Q: The target is a PUA domain-containing protein from Nitrososphaerota.

Target sequence: MKYRKPARKERTLINRALNRWGAFEFFKGKLLMIQENASKIVCVMPAELEVITRMQPYHAGLAIGELKKQFVPSMAGADLFVRSGKRNEFYIIVNENAEKLVLYGRDIMGESIVEASDTLGENELVILLNSRLEAIGIGRTRFAGRSILQKGKVTVTTLNDAGYYLREEG

Starting minibinder: MDVDDLTDEDIEKLAKKIVDFIKESDEEDIPPKFRFPKDNPVVRKVVKRIKEEMLGRVFKNPETREKMLKLLD

Here is the predicted structure of the unmutated complex.
Amino acid sequence: MKYRKPARKERTLINRALNRWGAFEFFKGKLLMIQENASKIVCVMPAELEVITRMQPYHAGLAIGELKKQFVPSMAGADLFVRSGKRNEFYIIVNENAEKLVLYGRDIMGESIVEASDTLGENELVILLNSRLEAIGIGRTRFAGRSILQKGKVTVTTLNDAGYYLREEG
Amino acid sequence: MDVDDLTDEDIEKLAKKIVDFIKESDEEDIPPKFRFPKDNPVVRKVVKRIKEEMLGRVFKNPETREKMLKLLD
């Protein structure tokens, strides 16, 4: 296990994600670190805690997501983005029926989506919000634009974040 | 600043900041985590002071805090 600063390419991917969900300004002055084991976990903490990085921690900070080909938020990361950033087109609001389904790891039918931007593309990573604008999951669009709201089809697939934490904690 | 240069005052301030961060993030979300190796004496002091600070925020009675600290040692 290695706890380290992100490399330049890794920092670029993280910053792209922070911009995607409107959180870049909030993360200025924060310390971003990588916990590398079988996967790369992005952790954040206040910059005032920088000395901790020299204490050779196994882990330190809040785990906000996993860095693969792109950054995939954890539930803690998604919650932080929506509470601390500026909501934009990469957030989708769903109804109460879909909220229940997302909690069980199921996909979302187009008729269960309350709000989705016409500018969204296909295969785009999105944060799923309930009617109270709380993060409830991470999803990926199957269709672009208005087709995301089409009835009778799954238009957003869900990504299971809960198992991520349990597997990495083990 | 190097870890071995931390004074007892530095360690106390650091532990308070760590606990502040944990408590600020612990509203219904997965909280921040801190896990350290135990081979550096200064790091062990930091960990102990974090525990003392957490207990101080839960138990206001000084005698109770001392008893609980002995149990965590």
């Amino acid at each position: 296990m290695k706890y380290r600063k992100p490399a330049r390419k890794e920092r670029t991917l993280i910053n792209r994600a922070l911009n995607r969900w409107g959180a870049f300004e909030f993360f200025k002055g924060k310390l971003l670190m990588i916990q590398e084991n079988a996967s790369k976990i992005v952790c954040v903490m206040p910059a005032e805690l920088e000395v901790i990085t020299r204490m050779q921690p196994y882990h330190a900070g809040l785990a906000i997501g996993e860095l693969k080909k792109q950054f995939v938020p954890s539930m803690a990361g998604a919650d932080l983005f929506v509470r601390s950033g500026k909501r934009n087109e990469f957030y989708i609001i769903v109804n109460e029926n879909a909220e229940k389904l997302v909690l069980y790891g199921r996909d979302i039918m187009g008729e269960s989506i309350v709000e989705a931007s016409d500018t969204l593309g296909e295969n785009e990573l999105v944060i799923l919000l309930n009617s109270r604008l709380e993060a409830i999951g991470i999803g990926r669009t199957r269709f672009a634009g208005r087709s995301i709201l089409q009835k009778g089809k799954v238009t957003v697939t869900t990504l299971n974040d809960a198992g991520y934490y349990l597997r990495e904690e083990g | 600043m190097d870890v071995d240069d931390l004074t007892d005052e530095d360690i106390e301030k650091l532990a308070k900041k760590i606990v502040d961060f944990i408590k600020e993030s612990d509203e219904e979300d997965i909280p921040p985590k801190f896990r350290f190796p135990k081979d550096n004496p200064v790091v062990r002091k930091v960990v102990k002071r974090i525990k003392e600070e957490m207990l101080g925020r839960v138990f206001k009675n000084p005698e109770t805090r001392e008893k609980m600290l002995k149990l965590l040692d």

All structures and binding outcomes here are computed by a model rather than measured. What does L14→F do to the binder?

A: L14, in the binder's first helix, rests against target V51 and I52. With phenylalanine, predicted binding is much weaker, and no reliable complex emerges. The ring may be too bulky for the space leucine fills.

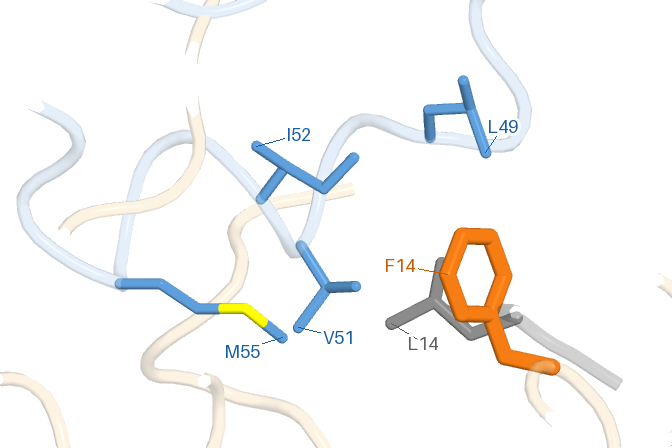
L14→F, with the old side chain gray, the new one orange, and target L49, V51, I52 and M55 blue. Throughout, dashed lines are the polar contacts of just the one model drawn; the text goes by what most predictions agree on, which may be fewer bonds.

Q: What about F21→L, further along that helix?

A: F21 covers target M45, P46, L49 and G61. The modelled interaction gets much weaker, leaving the binder's placement uncertain. Leucine is still hydrophobic, but probably cannot span this patch as the ring does.

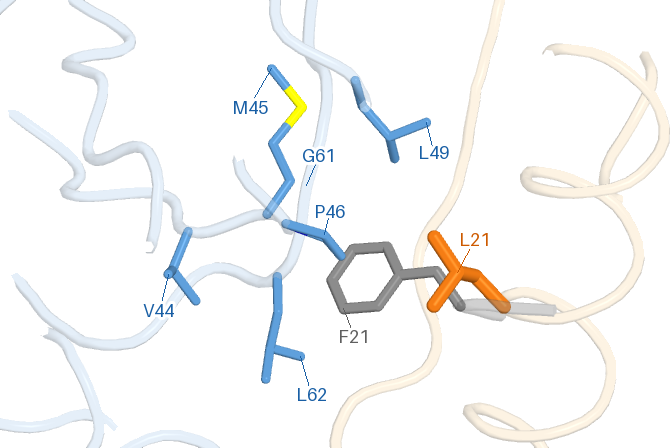
F21→L beside target M45, P46, L49 and G61.

Q: And F36→Q?

A: This binder loop residue lies against target I52, M55 and P57. Glutamine is expected to reduce affinity sharply, and no clear binding mode remains. A polar amide is likely a poor partner for those nonpolar side chains.

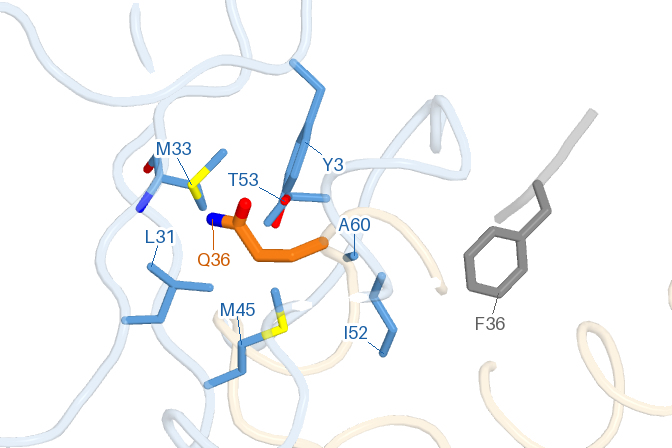
F36→Q, shown with target M45, I52, T53 and A60.

Q: How does F34→H fare in the same loop?

A: F34 contacts target I52 and A60. Predicted binding is far weaker, with no dependable pose. Histidine keeps a ring, but one that may be too small and polar here.

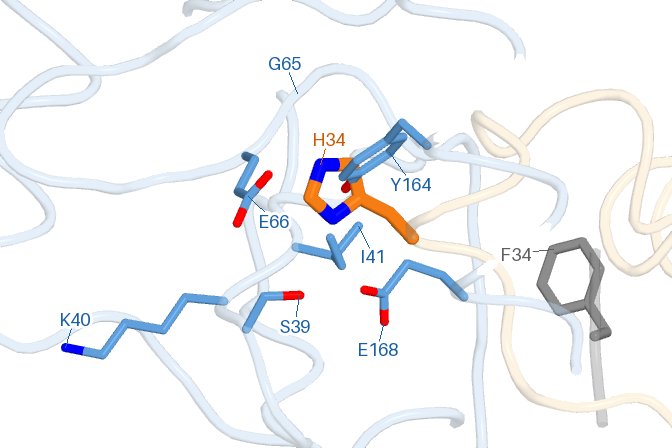
F34→H, shown with target I41, G65, Y164 and E168.

Q: What happens with L6→Q?

A: L6, near the binder's N-terminus, leans on target V51. The change is expected to hurt badly, and the binder has no settled position. Even this small hydrophobic contact seems to matter.

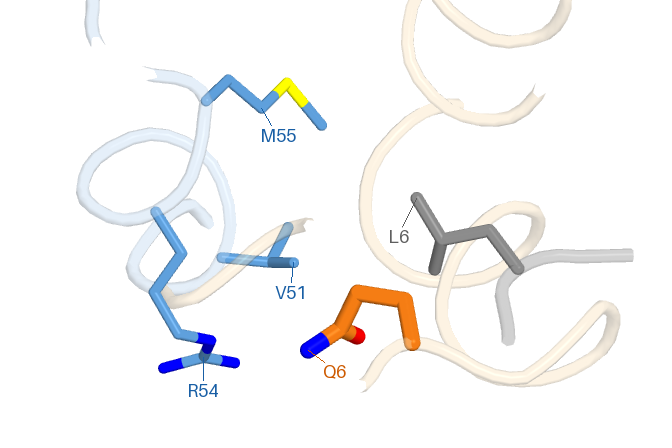
L6→Q near target V51, R54 and M55.

Q: What about a combination, L14→M/E27→Y/P37→A?

A: L14 touches target V51 and I52, P37 meets target Q56 and Y58, and E27 has no consistent partner. The modelled interaction gets much weaker, without a trustworthy complex. Disturbing two contact sites could explain it, but the effects cannot be separated.

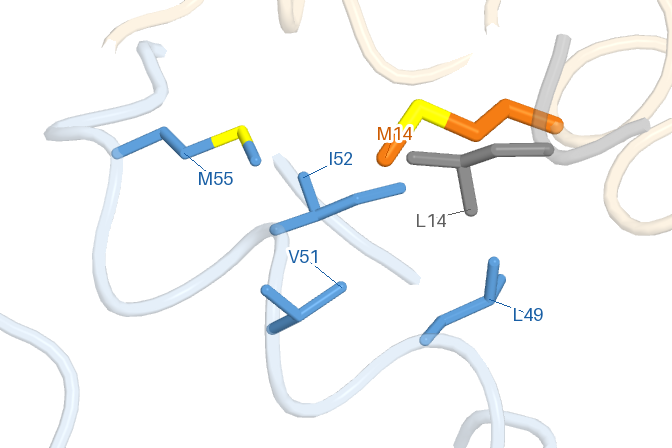
L14→M among target L49, V51, I52 and M55.

Q: And F34→M?

A: This again replaces the ring lying on target I52 and A60. Predicted binding is much weaker, and the docking is uncertain. Since histidine and nonpolar methionine both fall short, the site probably needs phenylalanine's shape as well as its hydrophobicity.

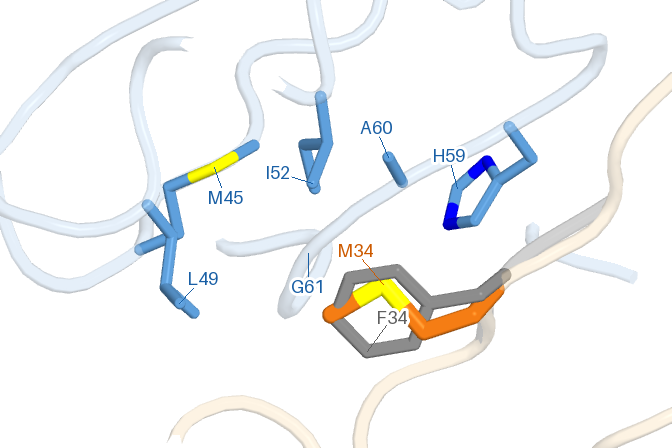
F34→M beside target L49, I52, A60 and G61.

Q: What does I18→W do?

A: I18 faces target L49 and I52 from the first helix. Tryptophan is expected to reduce affinity greatly. No convincing arrangement appears, perhaps because the large indole holds the helix away from the target.

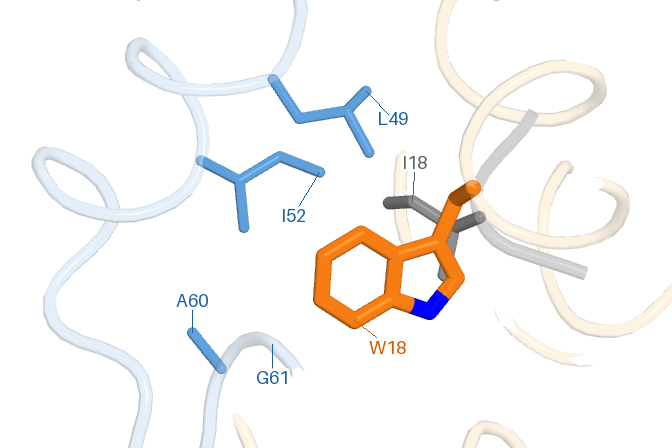
I18→W with target L49, I52, A60 and G61.

Q: How about V46→L?

A: V46, in the binder's second helix, only grazes target M55. Predicted binding is stronger with leucine. It now sits against M55, probably thanks to its longer reach, and binder K33 gains a backbone hydrogen bond with target A60. This variant replaces the starting sequence as the best design so far.

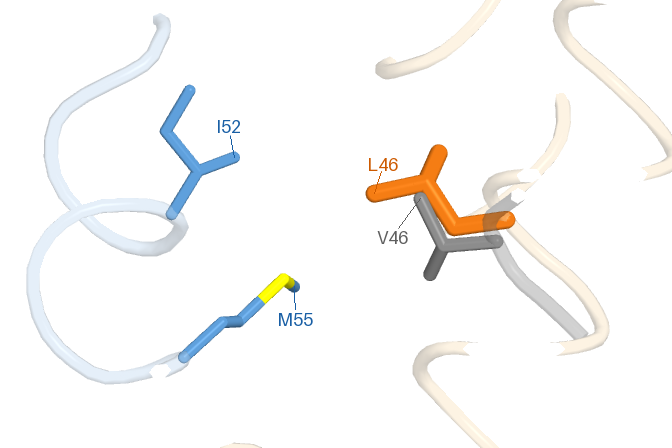
V46→L next to target I52 and M55.

Q: From there, what does L46→W do?

A: It replaces the leucine resting on target M55. The modelled interaction gets far weaker, with no well-defined pose. The site seems to have room for a little more than valine, but not for tryptophan. L46 stays.

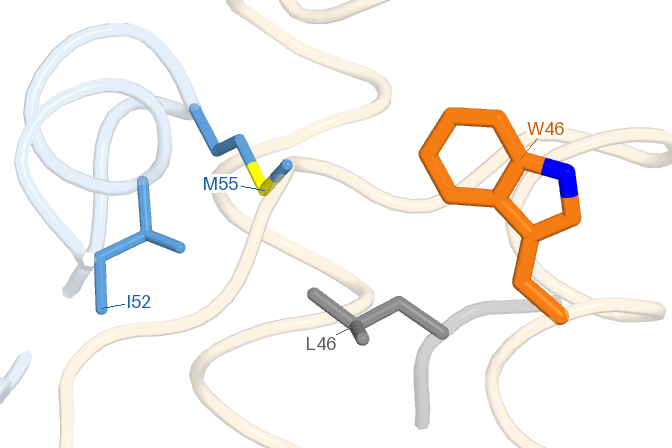
L46→W next to target I52 and M55.

Q: What about V3→E/K17→W/K33→L?

A: V3 touches target R54 and M55, K17 lies along target E48 and L49, and K33 makes backbone hydrogen bonds with target A60 and G61. Together the changes are expected to hurt severely, and the binder cannot be placed reliably. Charge beside M55 or bulk at binder position 17 might be responsible, though neither is isolated.

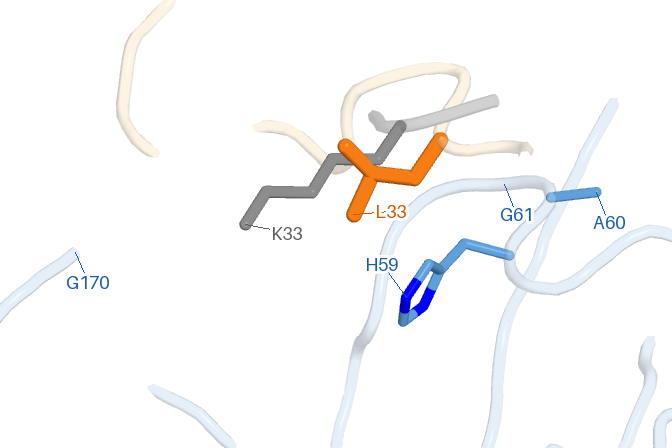
K33→L near target H59, A60 and G61.

Q: And P31→R/K33→A/F36→Y?

A: P31 brushes target L62, K33 pairs with the target backbone at A60 and G61, and F36 covers target I52, M55 and P57. Predicted binding is much weaker. Y36 keeps its partners, but A33 lacks the A60 bond, R31 only skims target H59, and binder P32 leaves L62. A shifted loop may outweigh gains elsewhere, such as a salt bridge from binder K17 to target E48.

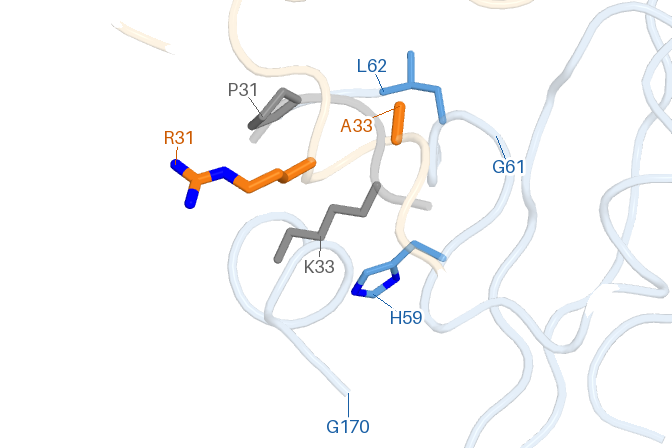
K33→A and P31→R with target H59, G61 and L62.

Q: What does P31→M do alone?

A: The proline makes only glancing contact with target L62. Methionine is expected to enhance affinity. It touches L62 just as lightly, but binder I30 now settles against that residue, and binder E28 gains a backbone hydrogen bond to target R83. Removing proline's constraint may let these neighbours fit better. M31 joins L46 in the best design so far.

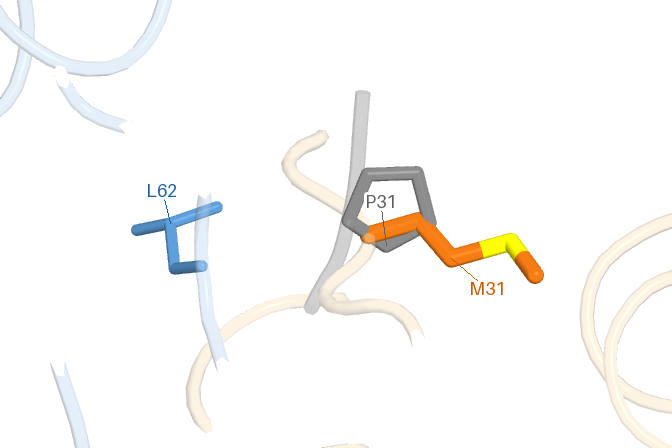
P31→M beside target L62.

Q: How does F21→W/R35→Y/V43→Y compare?

A: F21 sits on target M45, P46 and G61, R35 pairs with the target backbone at Y58 and H59, and V43 touches target M55. The modelled interaction gets weaker. W21 adds target L49, while Y43 reaches target P57 and hydrogen-bonds to the M55 backbone. Y35 keeps the backbone bonds but no longer lies against Y58, and binder V3, L14 and P32 lose contacts. The larger rings may gain ground at their neighbours' expense.

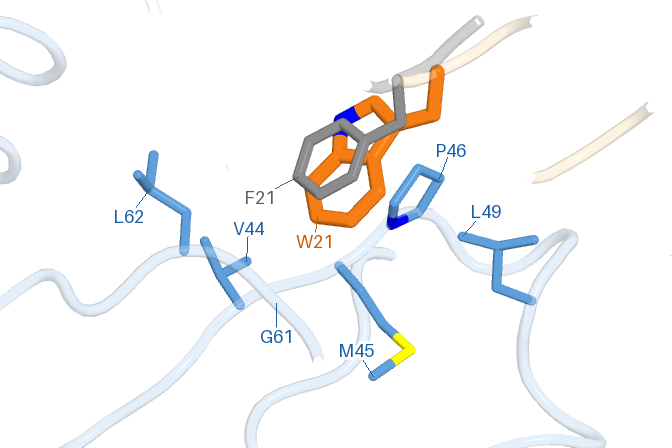
F21→W among target M45, P46, L49 and G61.

Q: What about M1→D/S25→L/E28→L?

A: The M1 backbone hydrogen-bonds to target R54, S25 has no regular partner, and E28 meets target R83 through packing, a backbone hydrogen bond and a salt bridge. Predicted binding is stronger. D1 adds a salt bridge with R54, L25 covers target F26 and L62, and L28 keeps the R83 contacts apart from the salt bridge. Binder K17 also forms a salt bridge with target E48. The new hydrophobic coverage is a plausible contributor, but no change is isolated. All three carry forward.

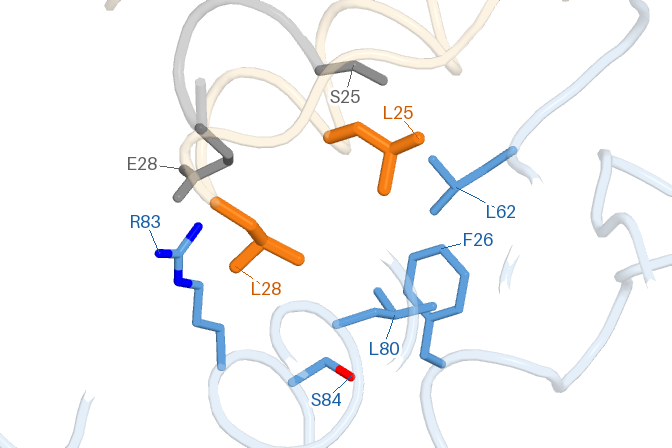
E28→L and S25→L with target F26, L62, L80 and R83.

Q: And L28→M on that design?

A: L28 rests on target R83 and bonds to it through the backbone. Predicted binding is about the same, so leucine stays. Methionine also reaches target F26, L80 and S84, so the contacts alone do not explain the result.

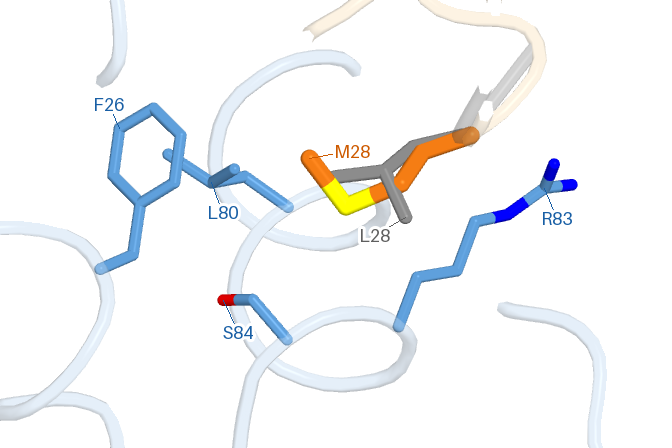
L28→M near target F26, L80, R83 and S84.

Q: What does L25→M do?

A: L25 lies against target F26 and L62. The modelled interaction is essentially unchanged, and leucine is kept. Methionine holds F26 and trades L62 for target L80, while binder F21 loses target F26 and V44. Either nonpolar side chain seems to serve.

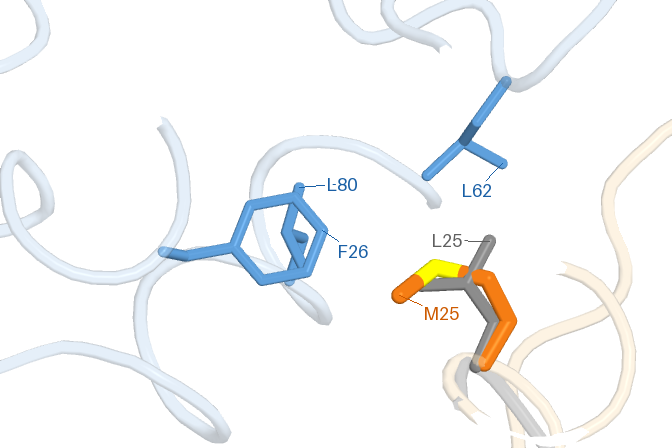
L25→M beside target F26, L62 and L80.

Q: How about D1→M/M31→F/K38→L?

A: D1 has a salt bridge and backbone hydrogen bond with target R54, M31 brushes target L62, and K38 makes no lasting contact. Expected affinity stays about level, so the changes are not adopted. M1 keeps only the backbone bond, F31 grazes target L62 and G170, L38 finds no partner, and binder P32 loses target G61. The R54 salt bridge therefore looks dispensable, unless the other changes compensate.

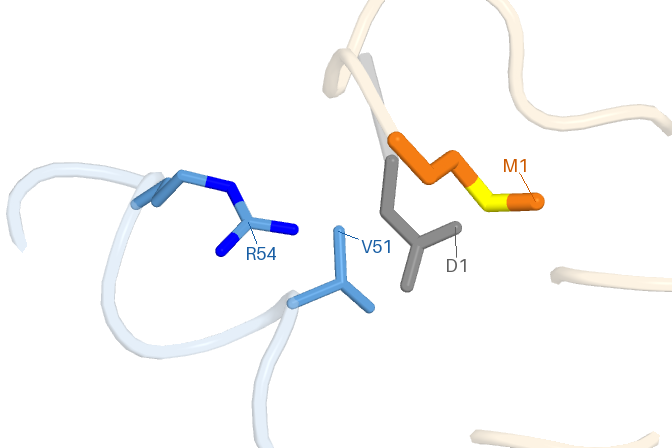
D1→M near target V51 and R54.

Q: Which design is best overall?

A: The one carrying M1→D/S25→L/E28→L/P31→M/V46→L. Its predicted binding is much stronger than the starting design's, and its interface is modelled with confidence.

Its sequence: DDVDDLTDEDIEKLAKKIVDFIKELDELDIMPKFRFPKDNPVVRKLVKRIKEEMLGRVFKNPETREKMLKLLD

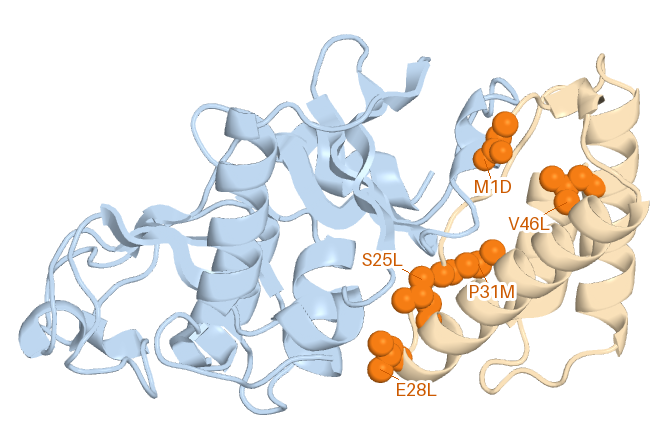
The whole complex, with the target pale blue, the binder pale orange, and side chains that differ from the start as orange spheres.

Q: What does this target want from a binder?

A: The predictions favor closely sized hydrophobic side chains over the target surface from M45 to L62. On the binder, that means leucine at 6 and 14 against target V51, isoleucine at 18 against target L49, phenylalanine at 21, 34 and 36, and leucine at 46 to reach target M55.

They also favor a loop whose backbone at binder K33 and R35 pairs with target Y58 through G61, with methionine preferred to proline at binder position 31. Toward target F26 and R83, leucine and methionine do about equally well at binder positions 25 and 28.

The changes expected to hurt are polar replacements at 6, 34 or 36, leucine at 21, methionine at 34, and large rings at 14, 18 or 46. Extra contacts alone do not ensure stronger predicted binding.